A lone asparagine, set among the valines and methionines of one helix, is the most distinctive residue of this site on the target, a YlbF family regulator from Bacillota. All structures here, and all gains and losses in binding, come from computation rather than experiment.

Target sequence: MTDVDKSIVELAKSLGEDLADTEEFKQKQESEEVLRQNEEARKLVKEFKNLKNSFERMERLGAALTDKNRQQLKDAEEKAMQHPMVKEWYEKSQNFYDLVIKVNEKMQEMMINSTKK

Starting binder: RRLDDRAQELARALRRHFNSPRSLDRLAEVALDTFRKFLSPDEFDRWADDYLRLFRSFASSSSGPASSSRYLILAWQAIWHIILAAIFLRQNR

Predicted starting complex, target first:
């Protein structure tokens, strides 16, 4: 009995493993370890992430973020980015995040327009 | 690049099965089963949160996939749970 869902699962696992083997991911992981060893850097990241998560929850519930909310998030981001270890971690994390977005876009392209490209 | 080839293979496989509610339920169940077998749910959820939020925004776009069906949205999320779990498990090795 062949289980087609298992084939999809194995392909997804392979893609995840390939993503974890990228230079982008390795650099992200290295920067996180450096950041993790610094209490001040950890606290700054935690404070920023807590605020970001709070505003994202508001949007999920249908509320629009105000200009004050957006400024609060920007200020927290700028405060955290003043710390060198946070800045490095943020930049490396964005590099990997951008790679994930590109992979997602490739998958979307194949799902929607397979005959055109 | 190998990532593009992997993404294309996965998308083709998904396309063959995504029009079925049963296929969606099976994928979600396999994703949860994989997660529970290898990870603390709270640790994985916290780690994956930023990435999963990205794919929720994909689901809210009216200009996204032409069908924009609830089944496609849920299947997409289930697949990304599996991909992200694989990343997480590899980093903890």
């Amino acid at each position: 009995m062949t289980d087609v869902d298992k084939s999809i699962v194995e392909l997804a696992k392979s893609l995840g493993e390939d993503l974890a083997d990228t230079e982008e991911f390795k650099q992200k992981q290295e920067s996180e370890e450096v950041l993790r060893q610094n209490e001040e850097a950890r606290k700054l990241v935690k404070e920023f992430k807590n605020l970001k998560n709070s505003f994202e929850r508001m949007e999920r519930l249908g509320a629009a973020l105000t200009d004050k909310n957006r400024q609060q998030l920007k200020d927290a981001e700028e405060k955290a980015m003043q710390h060198p270890m946070v800045k490095e971690w943020y930049e490396k994390s964005q590099n990997f995040y951008d790679l994930v977005i590109k992979v997602n876009e490739k998958m979307q392209e194949m799902m929607i327009n397979s005959t055109k490209k | 690049r190998r990532l593009d080839d992997r993404a294309q293979e996965l998308a083709r496989a998904l396309r063959r099965h995504f029009n079925s509610p049963r296929s969606l339920d099976r994928l979600a169940e396999v994703a949860l089963d994989t997660f529970r077998k290898f990870l603390s749910p709270d640790e994985f959820d916290r780690w994956a949160d930023d990435y999963l939020r990205l794919f929720r925004s994909f689901a809210s776009s009216s200009s996204g996939p032409a069908s924009s069906s609830r089944y496609l949205i849920l299947a997409w999320q289930a697949i990304w749970h599996i991909i992200l779990a694989a990343i997480f498990l590899r980093q903890n090795r």

The starting design is a 93-residue minibinder with four helices, of which the first and fourth make most of the contact. Every trial mutates the parent, meaning the best binder so far.

Problem 1. Is the target predicted to be bound less tightly after A11V/I83T/L89D?

Solution. Yes, less tightly, so the parent stays. The binder's Ile83 lies against target Ala12 and Leu15. Threonine keeps the Leu15 contact and hydrogen-bonds to the Ala12 backbone, but puts a hydroxyl in a hydrophobic patch, a plausible cost. Binder Val11 meets the same target methionines as alanine did, and position 89 stays out of the interface.

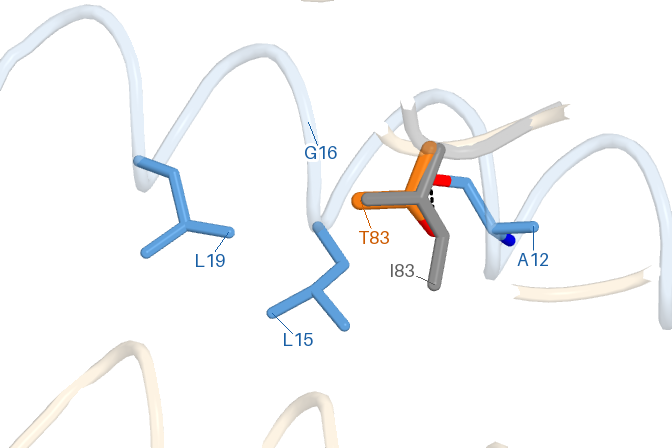
I83T near target Ala12 and Leu15, with the old side chain gray, the new one orange and target residues blue. Only one of the repeated predictions is pictured each time, with dashes for its possible hydrogen bonds; the text counts only contacts that most of the models share.

Problem 2. Would swapping the parent for R6Y/F55V/I82A improve predicted binding?

Solution. No, it is a large setback. The variant cannot be placed reliably on the target, so only the old contacts offer clues. The binder's Arg6 forms a salt bridge with target Asp18, which tyrosine cannot do. Valine and alanine also offer less surface where Phe55 meets target Val100 and Asn104, and Ile82 meets target Ala12. Any of these could contribute.

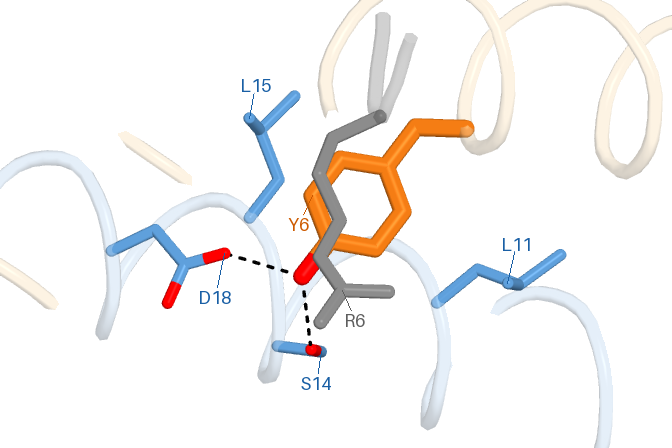
R6Y beside target Ser14, Leu15 and Asp18.

Problem 3. Is predicted binding enhanced by L10Q/L14V/L54I?

Solution. No, it is greatly diminished, and the binding arrangement becomes uncertain. In the parent, Leu10 sits among target Leu11, Ala12 and Met107, a poor environment for glutamine's polar amide. Leu14 reaches target Met111, and Leu54 reaches target Tyr97 and Ile101. Their replacements branch nearer the backbone and may fit these helices less well.

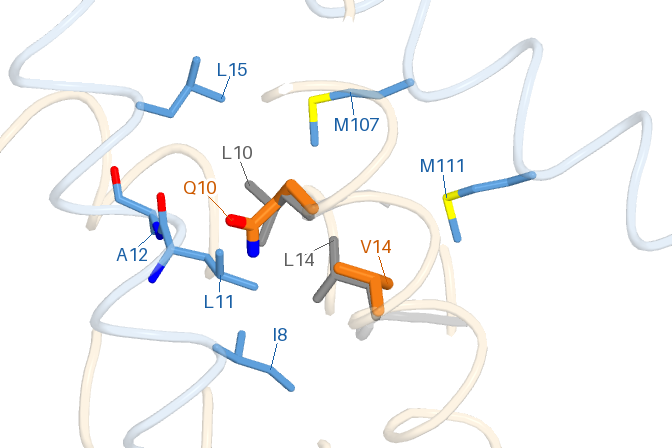
L10Q and L14V with target Leu11, Ala12, Met107 and Met111.

Problem 4. Is R1Y/A7I/R26K harmful or helpful to the modelled complex?

Solution. Harmful. The binder loses the salt bridges from Arg1 to target Glu24 and from Arg26 to target Asp5. Tyr1 finds no lasting partner, and Lys26, though still positive, only grazes the target. Binder Ile7 extends alanine's contact with target Lys106 to Val103 and Met107, but any benefit seems outweighed.

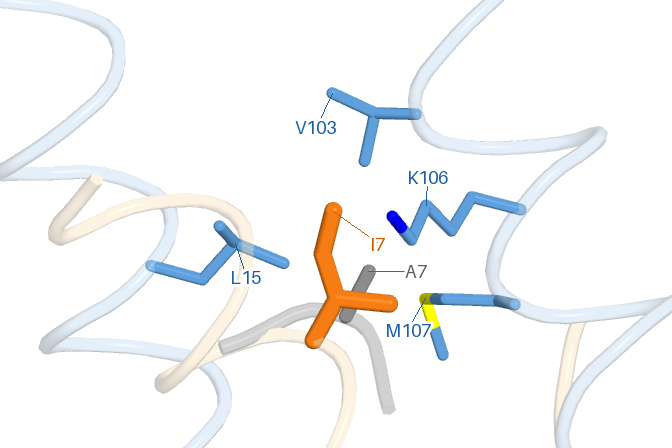
A7I facing target Val103, Lys106 and Met107.

Problem 5. Is the target expected to be held less tightly after H17M/D50Q/W80N?

Solution. Yes, far less tightly, and no dependable complex emerges. The parent's Trp80 covers target Val100, Val103 and Met107 while hydrogen-bonding to Asn104, the asparagine amid that hydrophobic stretch. The small Asn80 cannot replace such a broad ring, making it the leading suspect. However, binder His17, against target Val4 and Ile8, and the peripheral Asp50 change too.

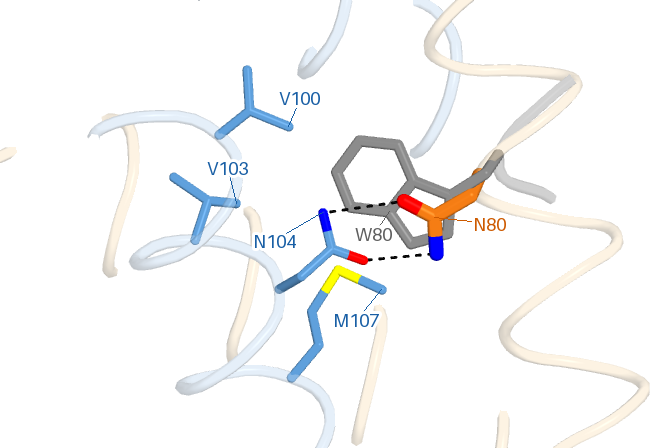
W80N opposite target Val100, Val103, Asn104 and Met107.

Problem 6. Would replacing the parent with L3V/W76H/I79A give a better predicted binder?

Solution. Yes, an improvement, and this variant becomes the parent. Binder Val3 keeps target Asp18, Leu19 and Val103 but gives up Leu99. His76 preserves tryptophan's hydrogen bond to target Asn104 and its contacts with Gln108 and Met111, though not Met107. Ala79 leaves target Ile8 and just brushes Ala12. All three side chains shrink, which may let the helices settle more comfortably, but the contacts do not establish the cause.

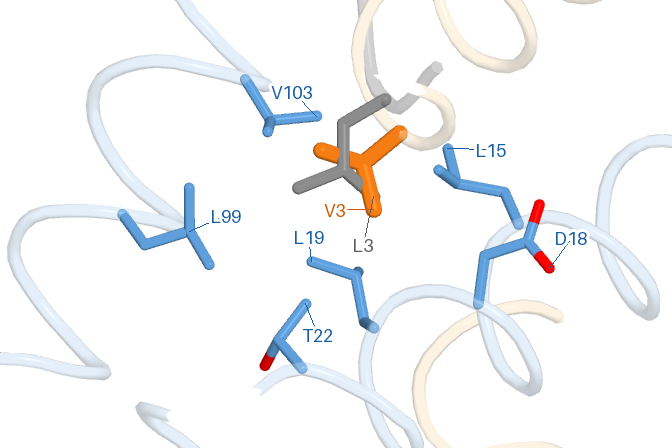
L3V among target Asp18, Leu19, Leu99 and Val103.

Problem 7. Does R2H/F38L/I87V enhance computed binding?

Solution. No, it diminishes it, and the contacts say little about why. Binder His2 adds a hydrogen bond to target Asp18, which arginine already touches. Val87 keeps isoleucine's partners, target Gly16, Leu19 and Phe25, though it may fill the space less well. Position 38 stays clear of the target. Elsewhere, binder Tyr51 loses target Phe96 and Tyr97.

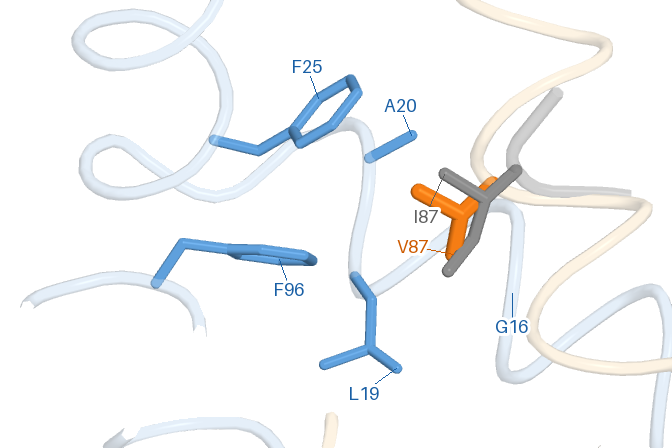
I87V near target Gly16, Leu19 and Phe25.

Problem 8. Is R53V/F55V/A86G predicted to harm or help the complex?

Solution. It helps greatly, and all three mutations join the parent. Binder Val53 trades a salt bridge with target Glu56 for simple contact, Val55 withdraws from target Val100, and Gly86 only skims target Lys13, Gly16 and Glu17, where alanine rested on the first two. Meanwhile binder Thr34, Phe35 and Leu54 gain target Val9, Lys13 and Val100, respectively. Less bulk may allow closer seating, though no single mutation can be credited. F55V also appears in trial 2, so it is evidently tolerable in the present company.

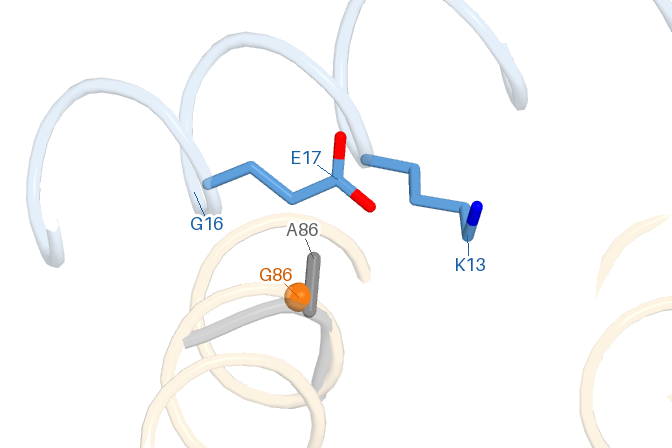
A86G beside target Lys13, Gly16 and Glu17.

Problem 9. Will the modelled grip on the target loosen after A11V/V53R/I83T?

Solution. Yes, greatly. Binder Thr83 again exchanges hydrophobic contact with target Ala12 for a backbone hydrogen bond, and Val11 adds target Met111 to Met107 and Met110. The restored Arg53 neither recovers its salt bridge nor keeps valine's contact with target Glu56. The A11V/I83T pair, shared with trial 1, is a likely source of trouble.

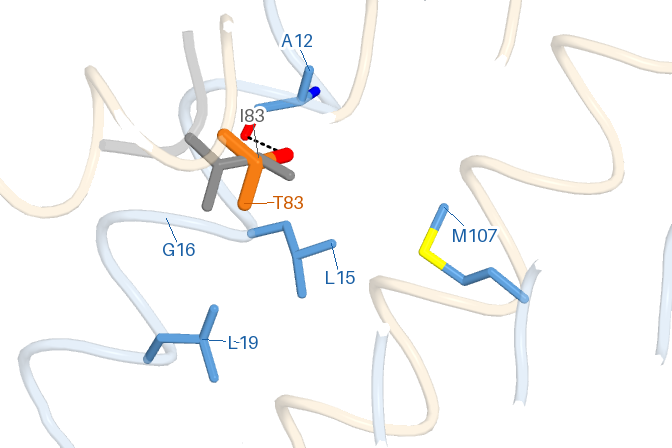
I83T with target Ala12, Leu15 and Met107.

Problem 10. Would exchanging the parent for A11V/I82V/I83T improve predicted binding?

Solution. No, it is a major setback. Binder Val82 keeps target Ala12 but swaps Val9 for Lys13, while Thr83 bonds to the Ala12 backbone as before. Val11 reaches target Met111, yet neighbouring binder residues Arg12 and Leu14 lose target Met110 and Met111. Extra bulk at position 11 may disturb the fit around it.

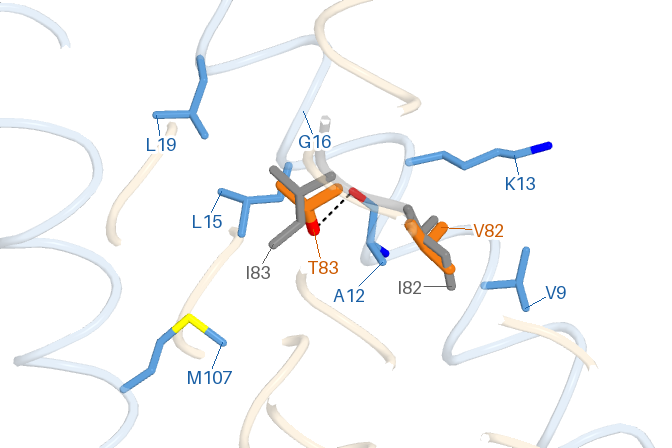
I82V and I83T near target Val9, Ala12, Lys13 and Leu15.

Problem 11. Is binding expected to be enhanced by R15I/E29R/I83T?

Solution. No, it is sharply diminished. Binder Ile15 retains arginine's contacts with target Met111 and Ser114 and adds Met110, and position 29 has no regular partner either way. Thr83 makes its usual trade at target Ala12, this time without A11V, which strengthens the suspicion against it. A helical backbone is already hydrogen-bonded, so an extra bond probably repays little of the lost hydrophobic contact.

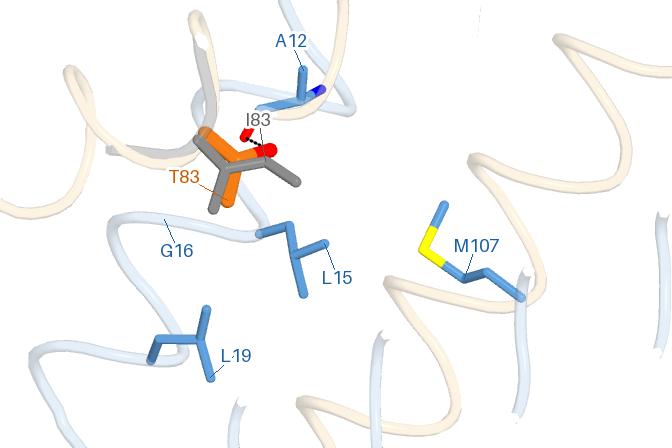
I83T alongside target Ala12, Leu15 and Gly16.

Problem 12. Does E29R/I83T/Q91E hurt or help the computed complex?

Solution. It hurts considerably. Binder Glu91 stays against target Phe25 but loses glutamine's hydrogen bond to target Gln29, perhaps because a carboxylate cannot donate one. Arg29 remains away from the interface, and Thr83 repeats its backbone bond to target Ala12. I83T is never tested alone, but every variant carrying it fares worse than its parent.

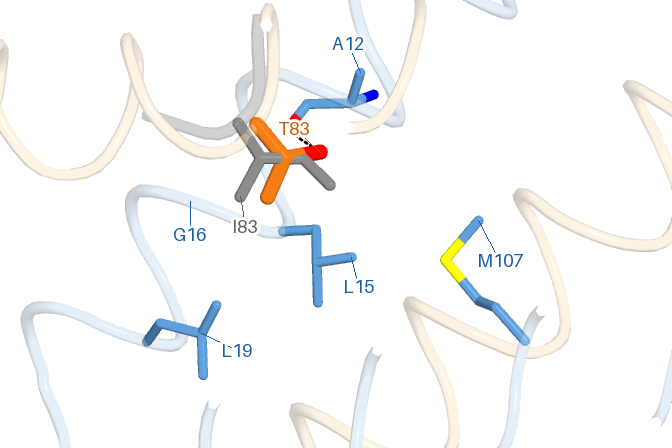
I83T facing target Ala12, Leu15 and Leu19.

Problem 13. Is the target predicted to be bound more weakly after E9L/L14A/R90Q?

Solution. Yes, much more weakly. Binder Ala14 hardly reaches target Ile8 and Met111, which leucine spans, probably leaving a gap between two target helices. Gln90 stays beside target Glu17 and Ala20, but reduces arginine's salt bridge with target Asp21 to a neutral hydrogen bond. Leu9 simply keeps glutamate's contact with target Leu11.

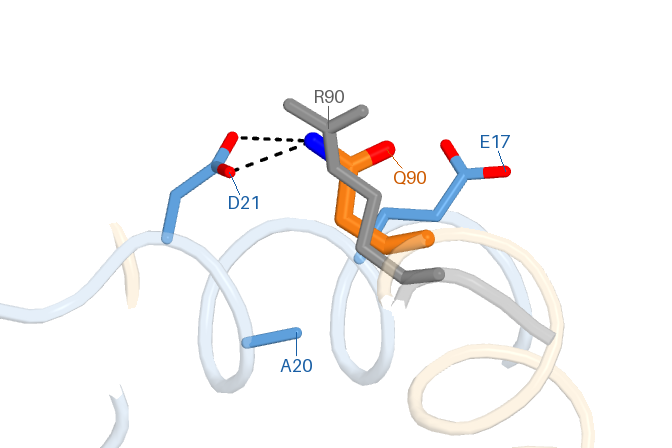
R90Q with target Glu17, Ala20 and Asp21.

Problem 14. Would adopting A11N/F18N/L54M in place of the parent improve modelled binding?

Solution. No, it is a substantial setback. Binder Asn11 hydrogen-bonds to the backbone of target Lys106 and Glu109 and keeps Met107, but loses alanine's contact with Met110. A polar amide probably suits this methionine-rich surface poorly. Binder Met54 keeps target Val100 while exchanging Ile101 for Tyr97, and position 18 has no lasting contact before or after.

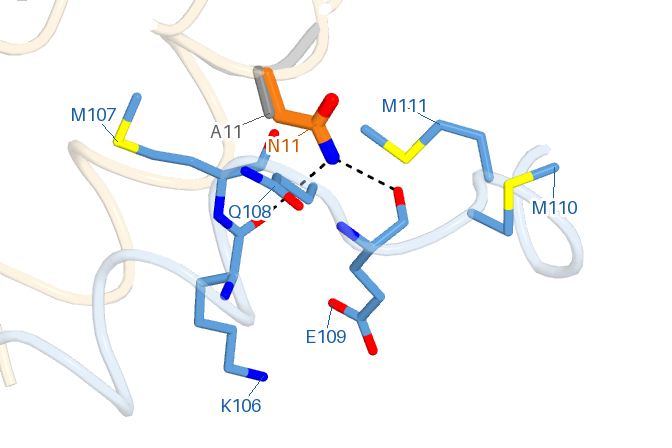
A11N near target Lys106, Met107, Glu109 and Met110.

Problem 15. Does A11F/D50A/I83L enhance predicted binding?

Solution. No, it is strongly diminished, and the binder shifts on the target. Binder Phe11 touches target Met110 and Met111 but leaves Met107, suggesting that the ring does not fit where alanine sits. Ala50 forfeits a salt bridge with target Lys49. Leu83 loses target Ala12 and Leu15 despite being hydrophobic, so shape may matter here as well as polarity.

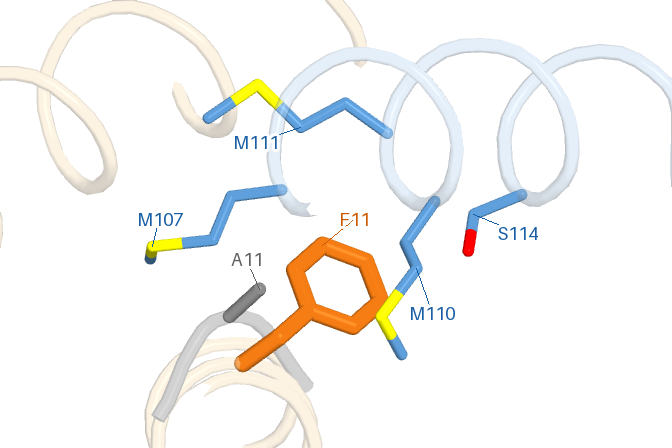
A11F beside target Met107, Met110 and Met111.

Problem 16. Is R6K/L10M/I87Y expected to be harmful or helpful to the complex?

Solution. Very harmful, although the local contacts offer no clear reason. Binder Lys6 keeps the salt bridge to target Asp18, and Met10 retains leucine's partners while adding target Ile8. Tyr87 gives up target Leu19 for Ala20 and Phe96. Its larger ring may unsettle the fit, since binder Thr34, Phe35 and Tyr51 lose contacts elsewhere.

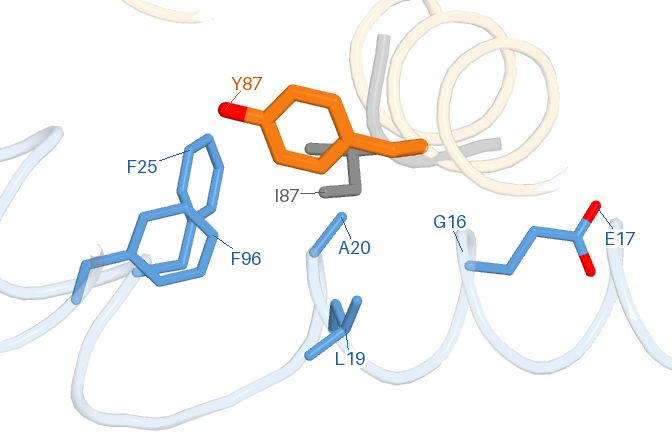
I87Y among target Gly16, Leu19, Ala20, Phe25 and Phe96.

The best design overall comes from trial 8 and carries L3V/R53V/F55V/W76H/I79A/A86G. Its predicted binding is far better than the starting design's, and its interface is modelled with confidence.

Final binder: RRVDDRAQELARALRRHFNSPRSLDRLAEVALDTFRKFLSPDEFDRWADDYLVLVRSFASSSSGPASSSRYLILAHQAAWHIILAGIFLRQNR

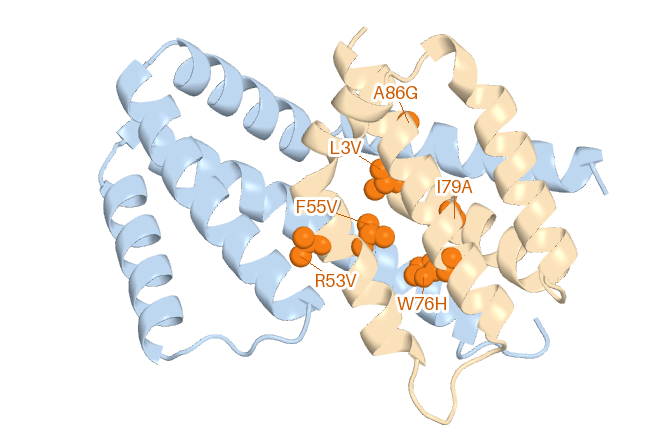
The whole final complex, with the target pale blue, the binder pale orange and side chains that differ from the start as orange spheres.

The predictions favor a close-fitting hydrophobic centre, though mutations always come in groups and individual preferences remain inferences. Binder Leu10, Leu14 and Ile83 cover target Ile8, Leu11, Ala12, Leu15, Met107 and Met111, while Ile87 meets target Leu19 and Phe25, and Leu54 meets target Val100 and Ile101. Target Asn104 is served by hydrogen-bonding rings, a broad tryptophan at binder position 80 and a smaller histidine at 76. Around the edge, binder arginines 1, 6, 26 and 90 pair with target Glu24, Asp18, Asp5 and Asp21.

The predictions also favor compact binder side chains: alanine at 11 and 79, glycine at 86, and valine at 3, 53 and 55. They argue against enlarging position 11, shrinking Leu14 or Trp80, replacing Ile83 or Ile87, and giving up the arginine salt bridges at the edge. Above all, they discourage placing polar side chains in the hydrophobic centre, even where these gain a hydrogen bond to the target's backbone.